Designing a minibinder for a Gordonia DUF222 protein

The site on this DUF222 domain-containing protein from Gordonia mixes hydrophobic helix and strand surfaces with charged side chains, many of them arginines. A binder must cover the greasy parts without burying unpaired charges or bringing like charges together. All structures and binding effects here are model predictions, not experimental findings.

Target sequence: MPEAHDLTDAWLVDATRQLADPPGDVDRLISSISAGLNRIRRPARALATDGLRIKITDAILKQMIAIRTRRQLGRLVVFAAIDGAGDTITGIRVGLVARYADDLIALSDRVRDIVEDILLETIGPDSSAEARRNIAVRWQDVYTREWLSGL

Starting design, a 92-residue minibinder: MDFDELDDELKAELMEDFAEFLENMREFIRQVKNYLKEEDDEKIKARVKKVLKEFLEILEDPLFEALPYDNEEFEEIRRKFKEIFENFMKEL

Here is the predicted structure of the unmutated complex.
Amino acid sequence: MPEAHDLTDAWLVDATRQLADPPGDVDRLISSISAGLNRIRRPARALATDGLRIKITDAILKQMIAIRTRRQLGRLVVFAAIDGAGDTITGIRVGLVARYADDLIALSDRVRDIVEDILLETIGPDSSAEARRNIAVRWQDVYTREWLSGL
Amino acid sequence: MDFDELDDELKAELMEDFAEFLENMREFIRQVKNYLKEEDDEKIKARVKKVLKEFLEILEDPLFEALPYDNEEFEEIRRKFKEIFENFMKEL
Repeated sequence: MPEAHDLTDAWLVDATRQLADPPGDVDRLISSISAGLNRIRRPARALATDGLRIKITDAILKQMIAIRTRRQLGRLVVFAAIDGAGDTITGIRVGLVARYADDLIALSDRVRDIVEDILLETIGPDSSAEARRNIAVRWQDVYTREWLSGL
Repeated sequence: MDFDELDDELKAELMEDFAEFLENMREFIRQVKNYLKEEDDEKIKARVKKVLKEFLEILEDPLFEALPYDNEEFEEIRRKFKEIFENFMKEL
């Protein structure tokens, strides 16, 4: 089984060659990264916004939530799942890793504020109205990896 | 945050999430460019600028410095994406 460095080197070399090619090289780069990680590329779900003909995907929202939560709260997001039908969003479920002695009620409130801000900035107040009322936060114990209840 | 506690499977998942983000970021930028060819909507421009600023912050996330990959090659890819993204910002 190749080491992680070997996989990184191979796809980076391919990416460099592909980026020297005409438009479309980014698609090949992304496919190479996905193939190198031995995972099937998943279709992103495009979500309607309060703008005409502009959609943002769940893949973008998940990364924005993960980064902002890490920067503002210092907590790792282990998943973010977007609920809804078609291009509508009705809720978000976020899972994080807890640390010893965390005030999980207070932290959950802060996570909800972060997610609400992101939804307002990306989706907009009208299209995100239901989802902003349905932000669920779960915590995983860092040592046992079990999900904590009662939140 | 203690990145030394990340196992290899979690690191691989984070890399895959990052790859999906890059693909979707490029498609989002394409949609915005096409929309703005036909429209001059200041509310859309303002939201787009906020989203694009967050994309730059994602590309500079220190988490990727803590991963056990060869940083120099990964930094080359991040640099190229930042260049594409910053050139798009000049067009807005």

Every swap is in the binder, and each candidate is built on and compared with the working design, the best so far.

Candidate 1. The model says Y35V, I58M, D70S and F81M greatly weaken the interface. No reliable pose emerges. In the starting design, Y35 rests on target I54, and I58 sits against the target helix at Q63, M64 and I67. Shrinking one and making the other more flexible may spoil both patches, though the swaps cannot be separated.

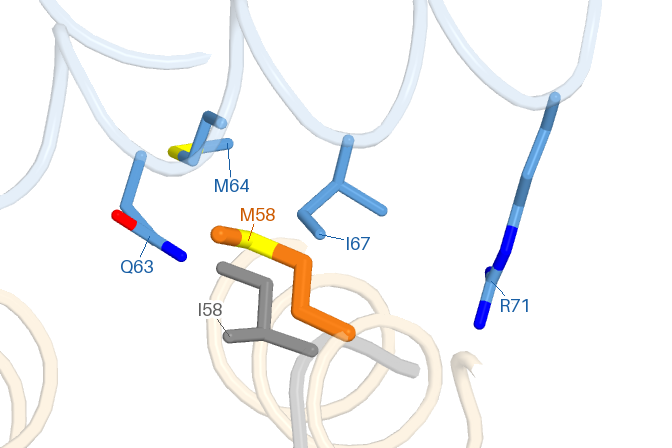
I58M, overlaid on the earlier pose, near target Q63, M64, I67 and R71, with the old side chain gray, the new one orange and target residues blue. Dashes in these pictures mark polar contacts in a single prediction; some don't hold up in repeat predictions, and the text doesn't count them.

Candidate 2. The predicted outcome of N24D, E54L and E73G is a loss of binding. D24 keeps the hydrogen bond to target T57 but leaves A59 and lies near the like-charged target D58. L54 still touches target M64 but cannot pair with R68, which binder E57 picks up. Position 73 has no steady contact, although glycine may destabilize its helix. No single cause stands out.

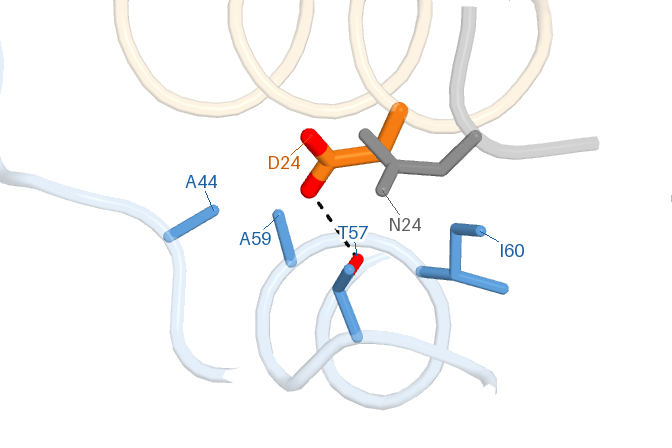
N24D with target A44, T57, A59 and I60.

Candidate 3. Grafting E23G and L63W onto the working design is predicted to loosen its grip sharply. The model cannot place the binder with confidence. Glycine removes the first-helix side chain that touched target I30 and paired with R41, while tryptophan may be too bulky where L63 met target R70.

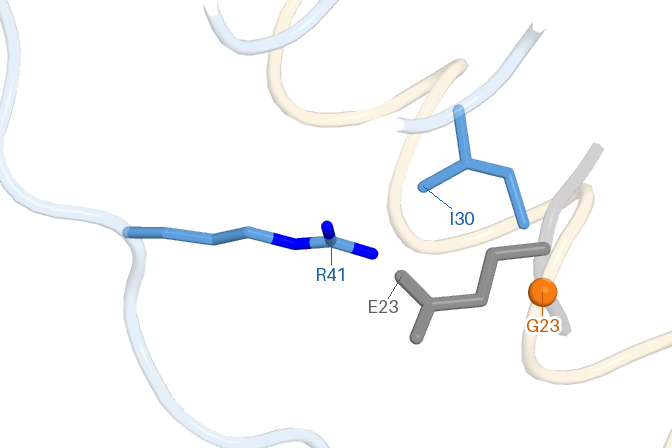
E23G with target I30 and R41.

Candidate 4. By the model's reckoning, the R47H, D61N, F74L variant is a much weaker binder. Its placement is uncertain. R47, on the second helix, reached target E121 and the backbone of D50, a span histidine probably cannot cover. Asparagine also removes the charge with which loop residue D61 paired with target R70.

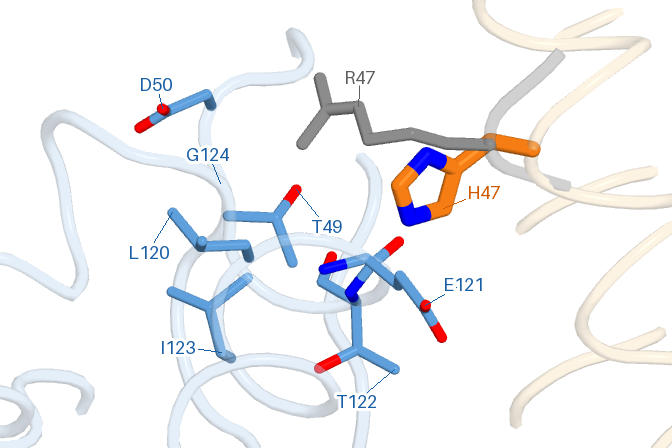
R47H, overlaid on the earlier pose, near target D50 and L120 through G124.

Candidate 5. The model says M1L, E20P and F28L weaken the interface severely. No dependable pose remains. M1 lay on target L76 and F28 on target I60. E20 only grazed the target, but proline lacks a backbone NH and could disrupt the first helix, which supplies many of the contacts.

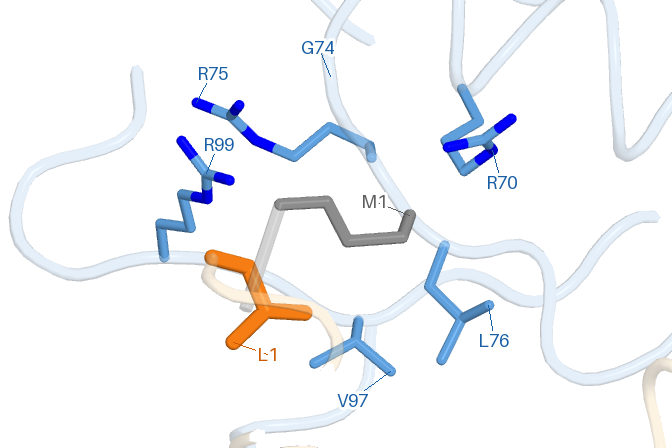
M1L with target R70, G74, R75, L76, V97 and R99.

Candidate 6. The predicted outcome of E5H, E54K and I77V is a large loss of binding. The complex has no well-defined arrangement. E54 touched target M64 and paired with R68, so lysine would plausibly bring repulsion. E5 and I77 had little or no steady contact.

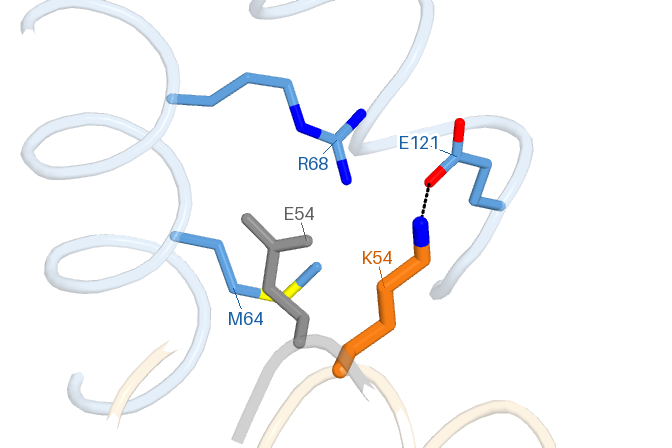
E54K with target M64, R68 and E121.

Candidate 7. Grafting F28Y and E54L onto the working design improves its predicted grip. The pose shifts, and the ring at 28 moves from target I60 to strand residues I54 and I56. L54 trades the salt bridge for packing on target M64 and R68, whose long aliphatic stem can suit leucine. Binder D17 gains a backbone hydrogen bond to target Q63, while binder E23 loses target R41. E54L also appeared in candidate 2, so its value may depend on its partners. Both swaps enter the working design.

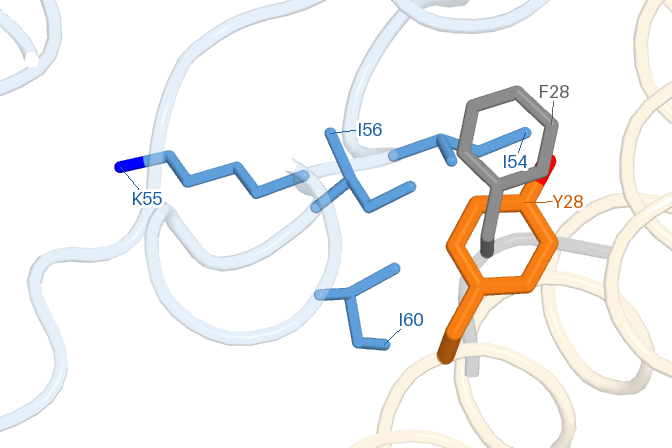
F28Y with target I54, K55, I56 and I60.

Candidate 8. By the model's reckoning, the E16I, R47S, L92F variant binds far more weakly. I16 gains packing on target I33, S34 and L37, and F92 keeps the contact with target W11. Serine, however, loses R47's hold on target E121, T122 and G124. As in candidate 4, shortening this side chain is a plausible cost, though the salt bridge from binder R26 to target D27 also disappears.

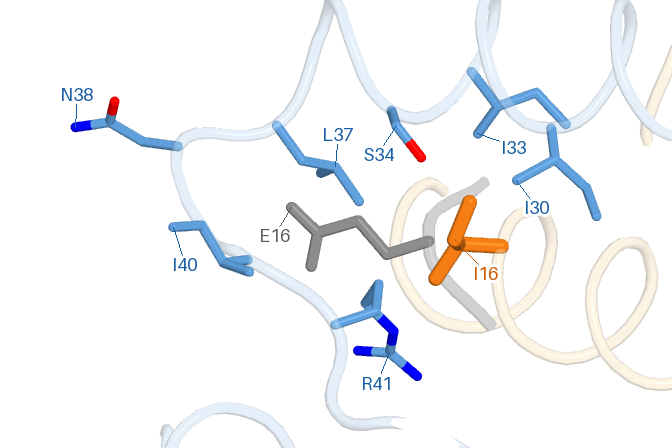
E16I with target I30, I33, S34, L37, N38, I40 and R41.

Candidate 9. The model says E23D, D61K, F64Y and K80A weaken the interface. In a shifted pose, the shorter D23 misses the hydrogen bond to target S34, and K61 gives up target I67 and the R70 salt bridge. A80 loses the lysine's pairing with target D25 and packing on V26. Y64 makes no steady contact. These polar losses may add up.

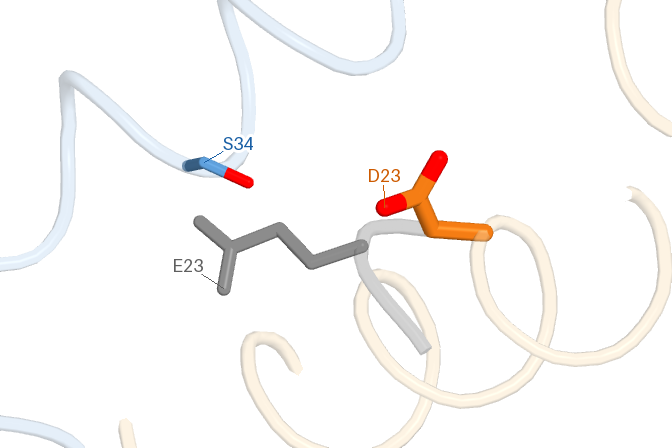
E23D with target S34.

Candidate 10. The predicted outcome of Y28D and I84L is a steep loss of binding. The model finds no convincing pose. Aspartate puts a charge where the ring covered target I54 and I56, probably a poor match for hydrophobic side chains. I84L, at a contact with target L19, is chemically milder but is not tested alone.

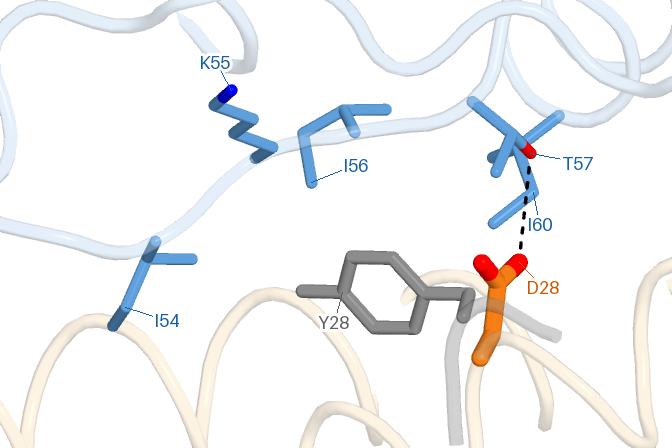
Y28D with target I54, K55, I56, T57 and I60.

Candidate 11. Grafting E23K, Y28F, Q31M and F88M onto the working design greatly loosens its predicted grip. The docking is unresolved. The swaps reverse the charge beside target S34, strip the hydroxyl from the ring on target I54 and I56, and remove Q31's means of hydrogen bonding to the target K55 backbone. They also replace the ring lying on target W11, D14, A15 and Q18. Any of these could matter.

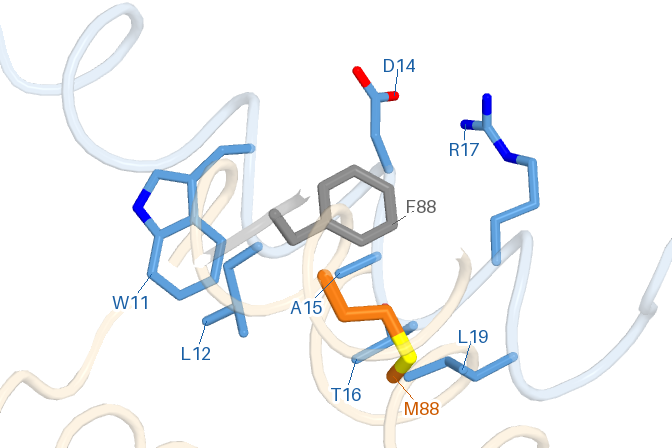
F88M, overlaid on the earlier pose, near target W11, L12, D14 through R17, and L19.

Candidate 12. By the model's reckoning, the E57I, L63V, L92M variant is a weaker binder. I57 touches target R71 but loses the glutamate's salt bridge to R68 and the backbone hydrogen bond to R71. The smaller V63 hardly reaches target R70, while M92 stays on target W11. Poorer engagement of these arginines is a likely explanation.

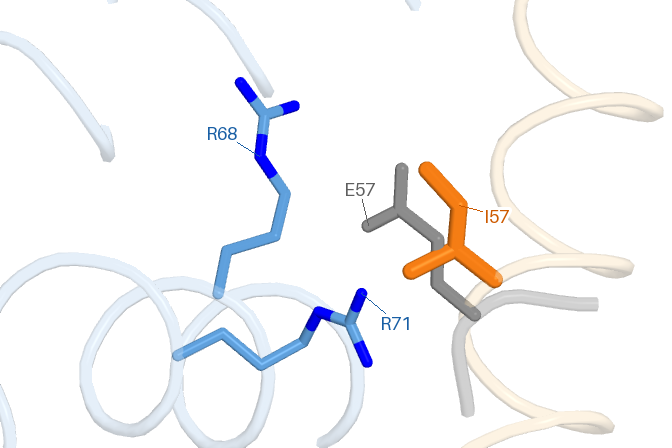
E57I with target R68 and R71.

Candidate 13. The model says F21L, Y28R, L63Q and K80R weaken the interface substantially. No trustworthy pose results. Arginine, like aspartate before it, brings a charge to target I54 and I56, which may be the main problem. The other swaps alter contacts with target Q63, R70 and D25, respectively, and their share is unknown.

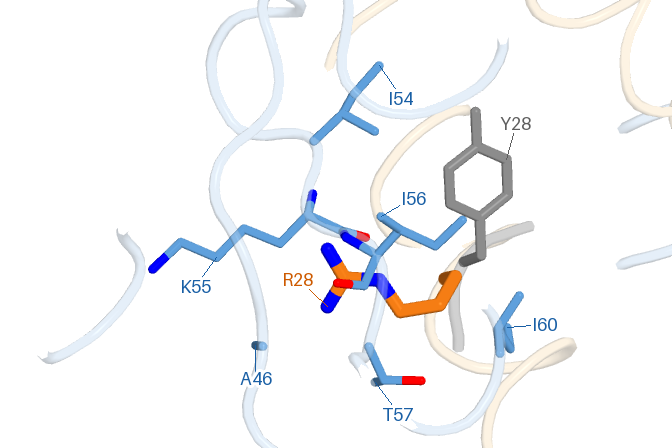
Y28R, overlaid on the earlier pose, near target A46, I54 through T57, and I60.

Candidate 14. The predicted outcome of D17E, E20D, N24D and E75K is a gain in binding. The pose shifts, and D20 exchanges packing on target A59 for salt bridges to R39 and R41 and a backbone hydrogen bond to R41. D24 keeps target T57 and I60 and also pairs with R41, a partner it lacked in candidate 2. E17 loses the bond to target Q63, and K75 has no steady contact. Acids matched to this basic loop plausibly drive the gain. All four swaps are carried forward.

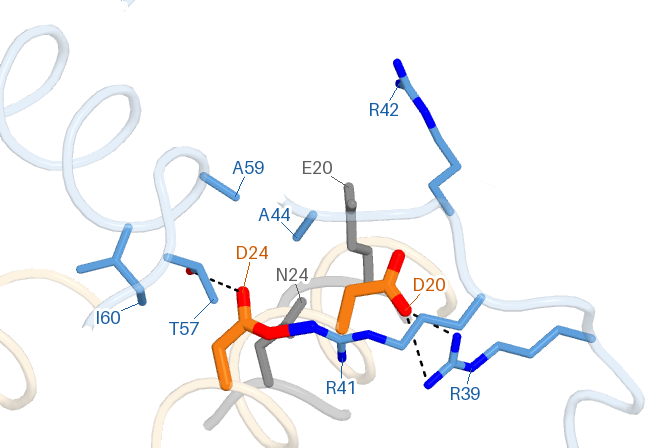
N24D and E20D with target R39, R41, R42, A44, T57, A59 and I60.

Candidate 15. Grafting E23K and M25L onto the working design loosens its predicted grip. E23 had been pairing with target R39 and R41. Lysine keeps the hydrogen bond to target S34 but sets a positive charge beside R41, and binder D20 loses its bridge to R39 as the pose moves. L25 drops methionine's contact with target I60. Both repulsion and lost packing may contribute.

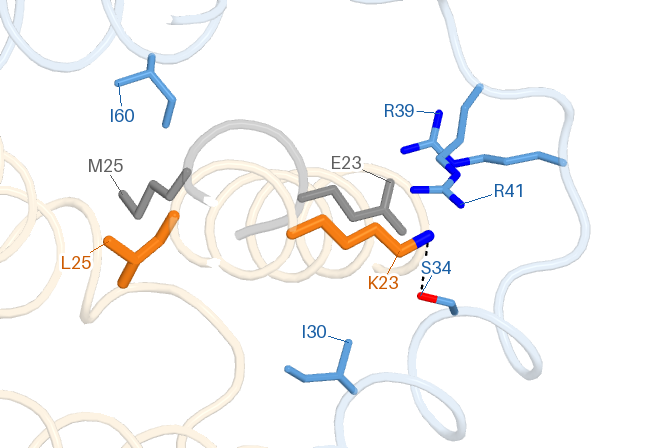
E23K and M25L with target I30, S34, R39, R41 and I60.

Candidate 16. By the model's reckoning, the Q31I, I44G, V51N, Y69H variant binds more weakly. I31 loses target I54 and the hydrogen bond to the K55 backbone. G44 leaves target G51, polar N51 leaves target T122, and H69 loses a faint touch on target L12. The pose shifts, suggesting that these contacts around the strand help seat the binder.

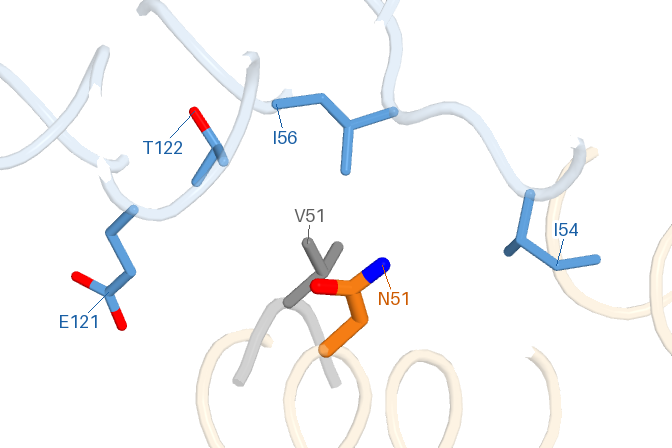
V51N with target I54, I56, E121 and T122.

Candidate 17. The model says L10E, F21L and R79L strengthen the interface. L21 packs on target A59, I60 and Q63 just as phenylalanine did, and positions 10 and 79 have no steady contact before or after. The pose shifts and sheds contacts, including binder M15 on target W11, so the contacts do not explain the gain. All three swaps join the working design.

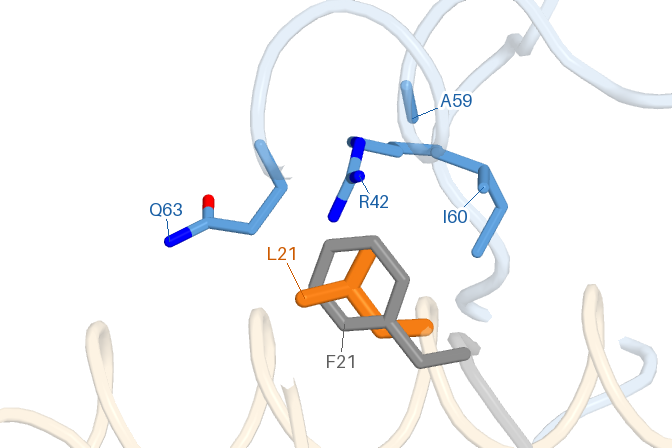
F21L with target R42, A59, I60 and Q63.

Candidate 18. The predicted outcome of L14K and V32S is no real change in binding. Position 14 stays off the interface, and serine only brushes target I54 where valine packed against it. New contacts from binder A19 to target I33 and binder E76 to target L29 may compensate. The working design is unchanged.

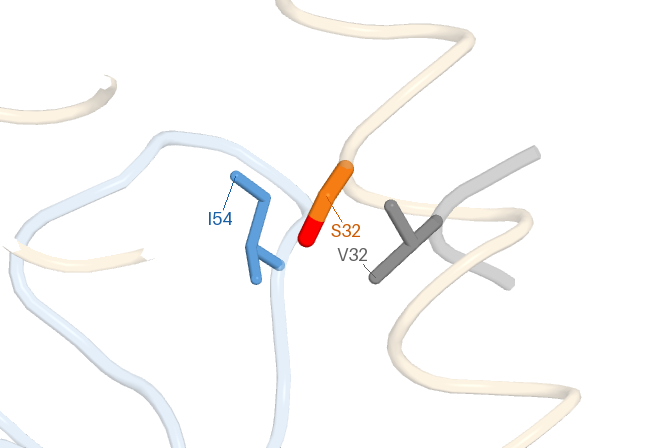
V32S with target I54.

The best design overall is candidate 17, carrying L10E, D17E, E20D, F21L, N24D, F28Y, E54L, E75K and R79L. It is predicted to bind far better than the start, with a confidently modelled interface.

Final sequence: MDFDELDDEEKAELMEEFADLLEDMREYIRQVKNYLKEEDDEKIKARVKKVLKLFLEILEDPLFEALPYDNEEFKEIRLKFKEIFENFMKEL

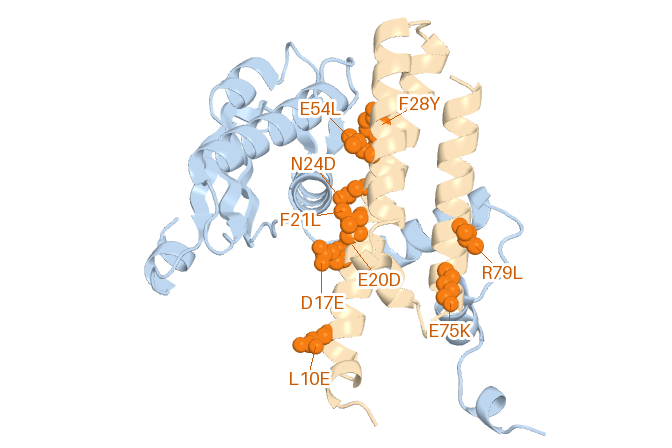
The final complex, with the target pale blue, the binder pale orange and side chains that differ from the start as orange spheres.

The predictions favor hydrophobic cover along the target's strand and the helix that follows it, although no swap was tested alone. Binder Y28, V32 and Y35 cover target L52, I54 and I56, with Q31 hydrogen bonding to the K55 backbone and position 32 apparently tolerant of a small polar residue. Binder L21, M25, L54, F55 and I58 cover target I60, Q63, M64 and I67. On the fourth helix, binder I77, K80 and F81 meet target I33, L29 and I30.

Around this core, the predictions favor acids facing arginines: binder D24 at target R41, E57 at R68 and R71, and D61 at R70. Binder D20 also pairs with the basic loop in candidate 14, but is not among the final contacts. Long side chains seem to suit binder 23, where glutamate reaches target S34, and binder 47, where arginine lies against target E121.

The predictions argue against charge at binder 28, lysine at 23, 54 or 61, short side chains at 47, loss of the hydrogen bond at 31, and proline or glycine within the contacting helices.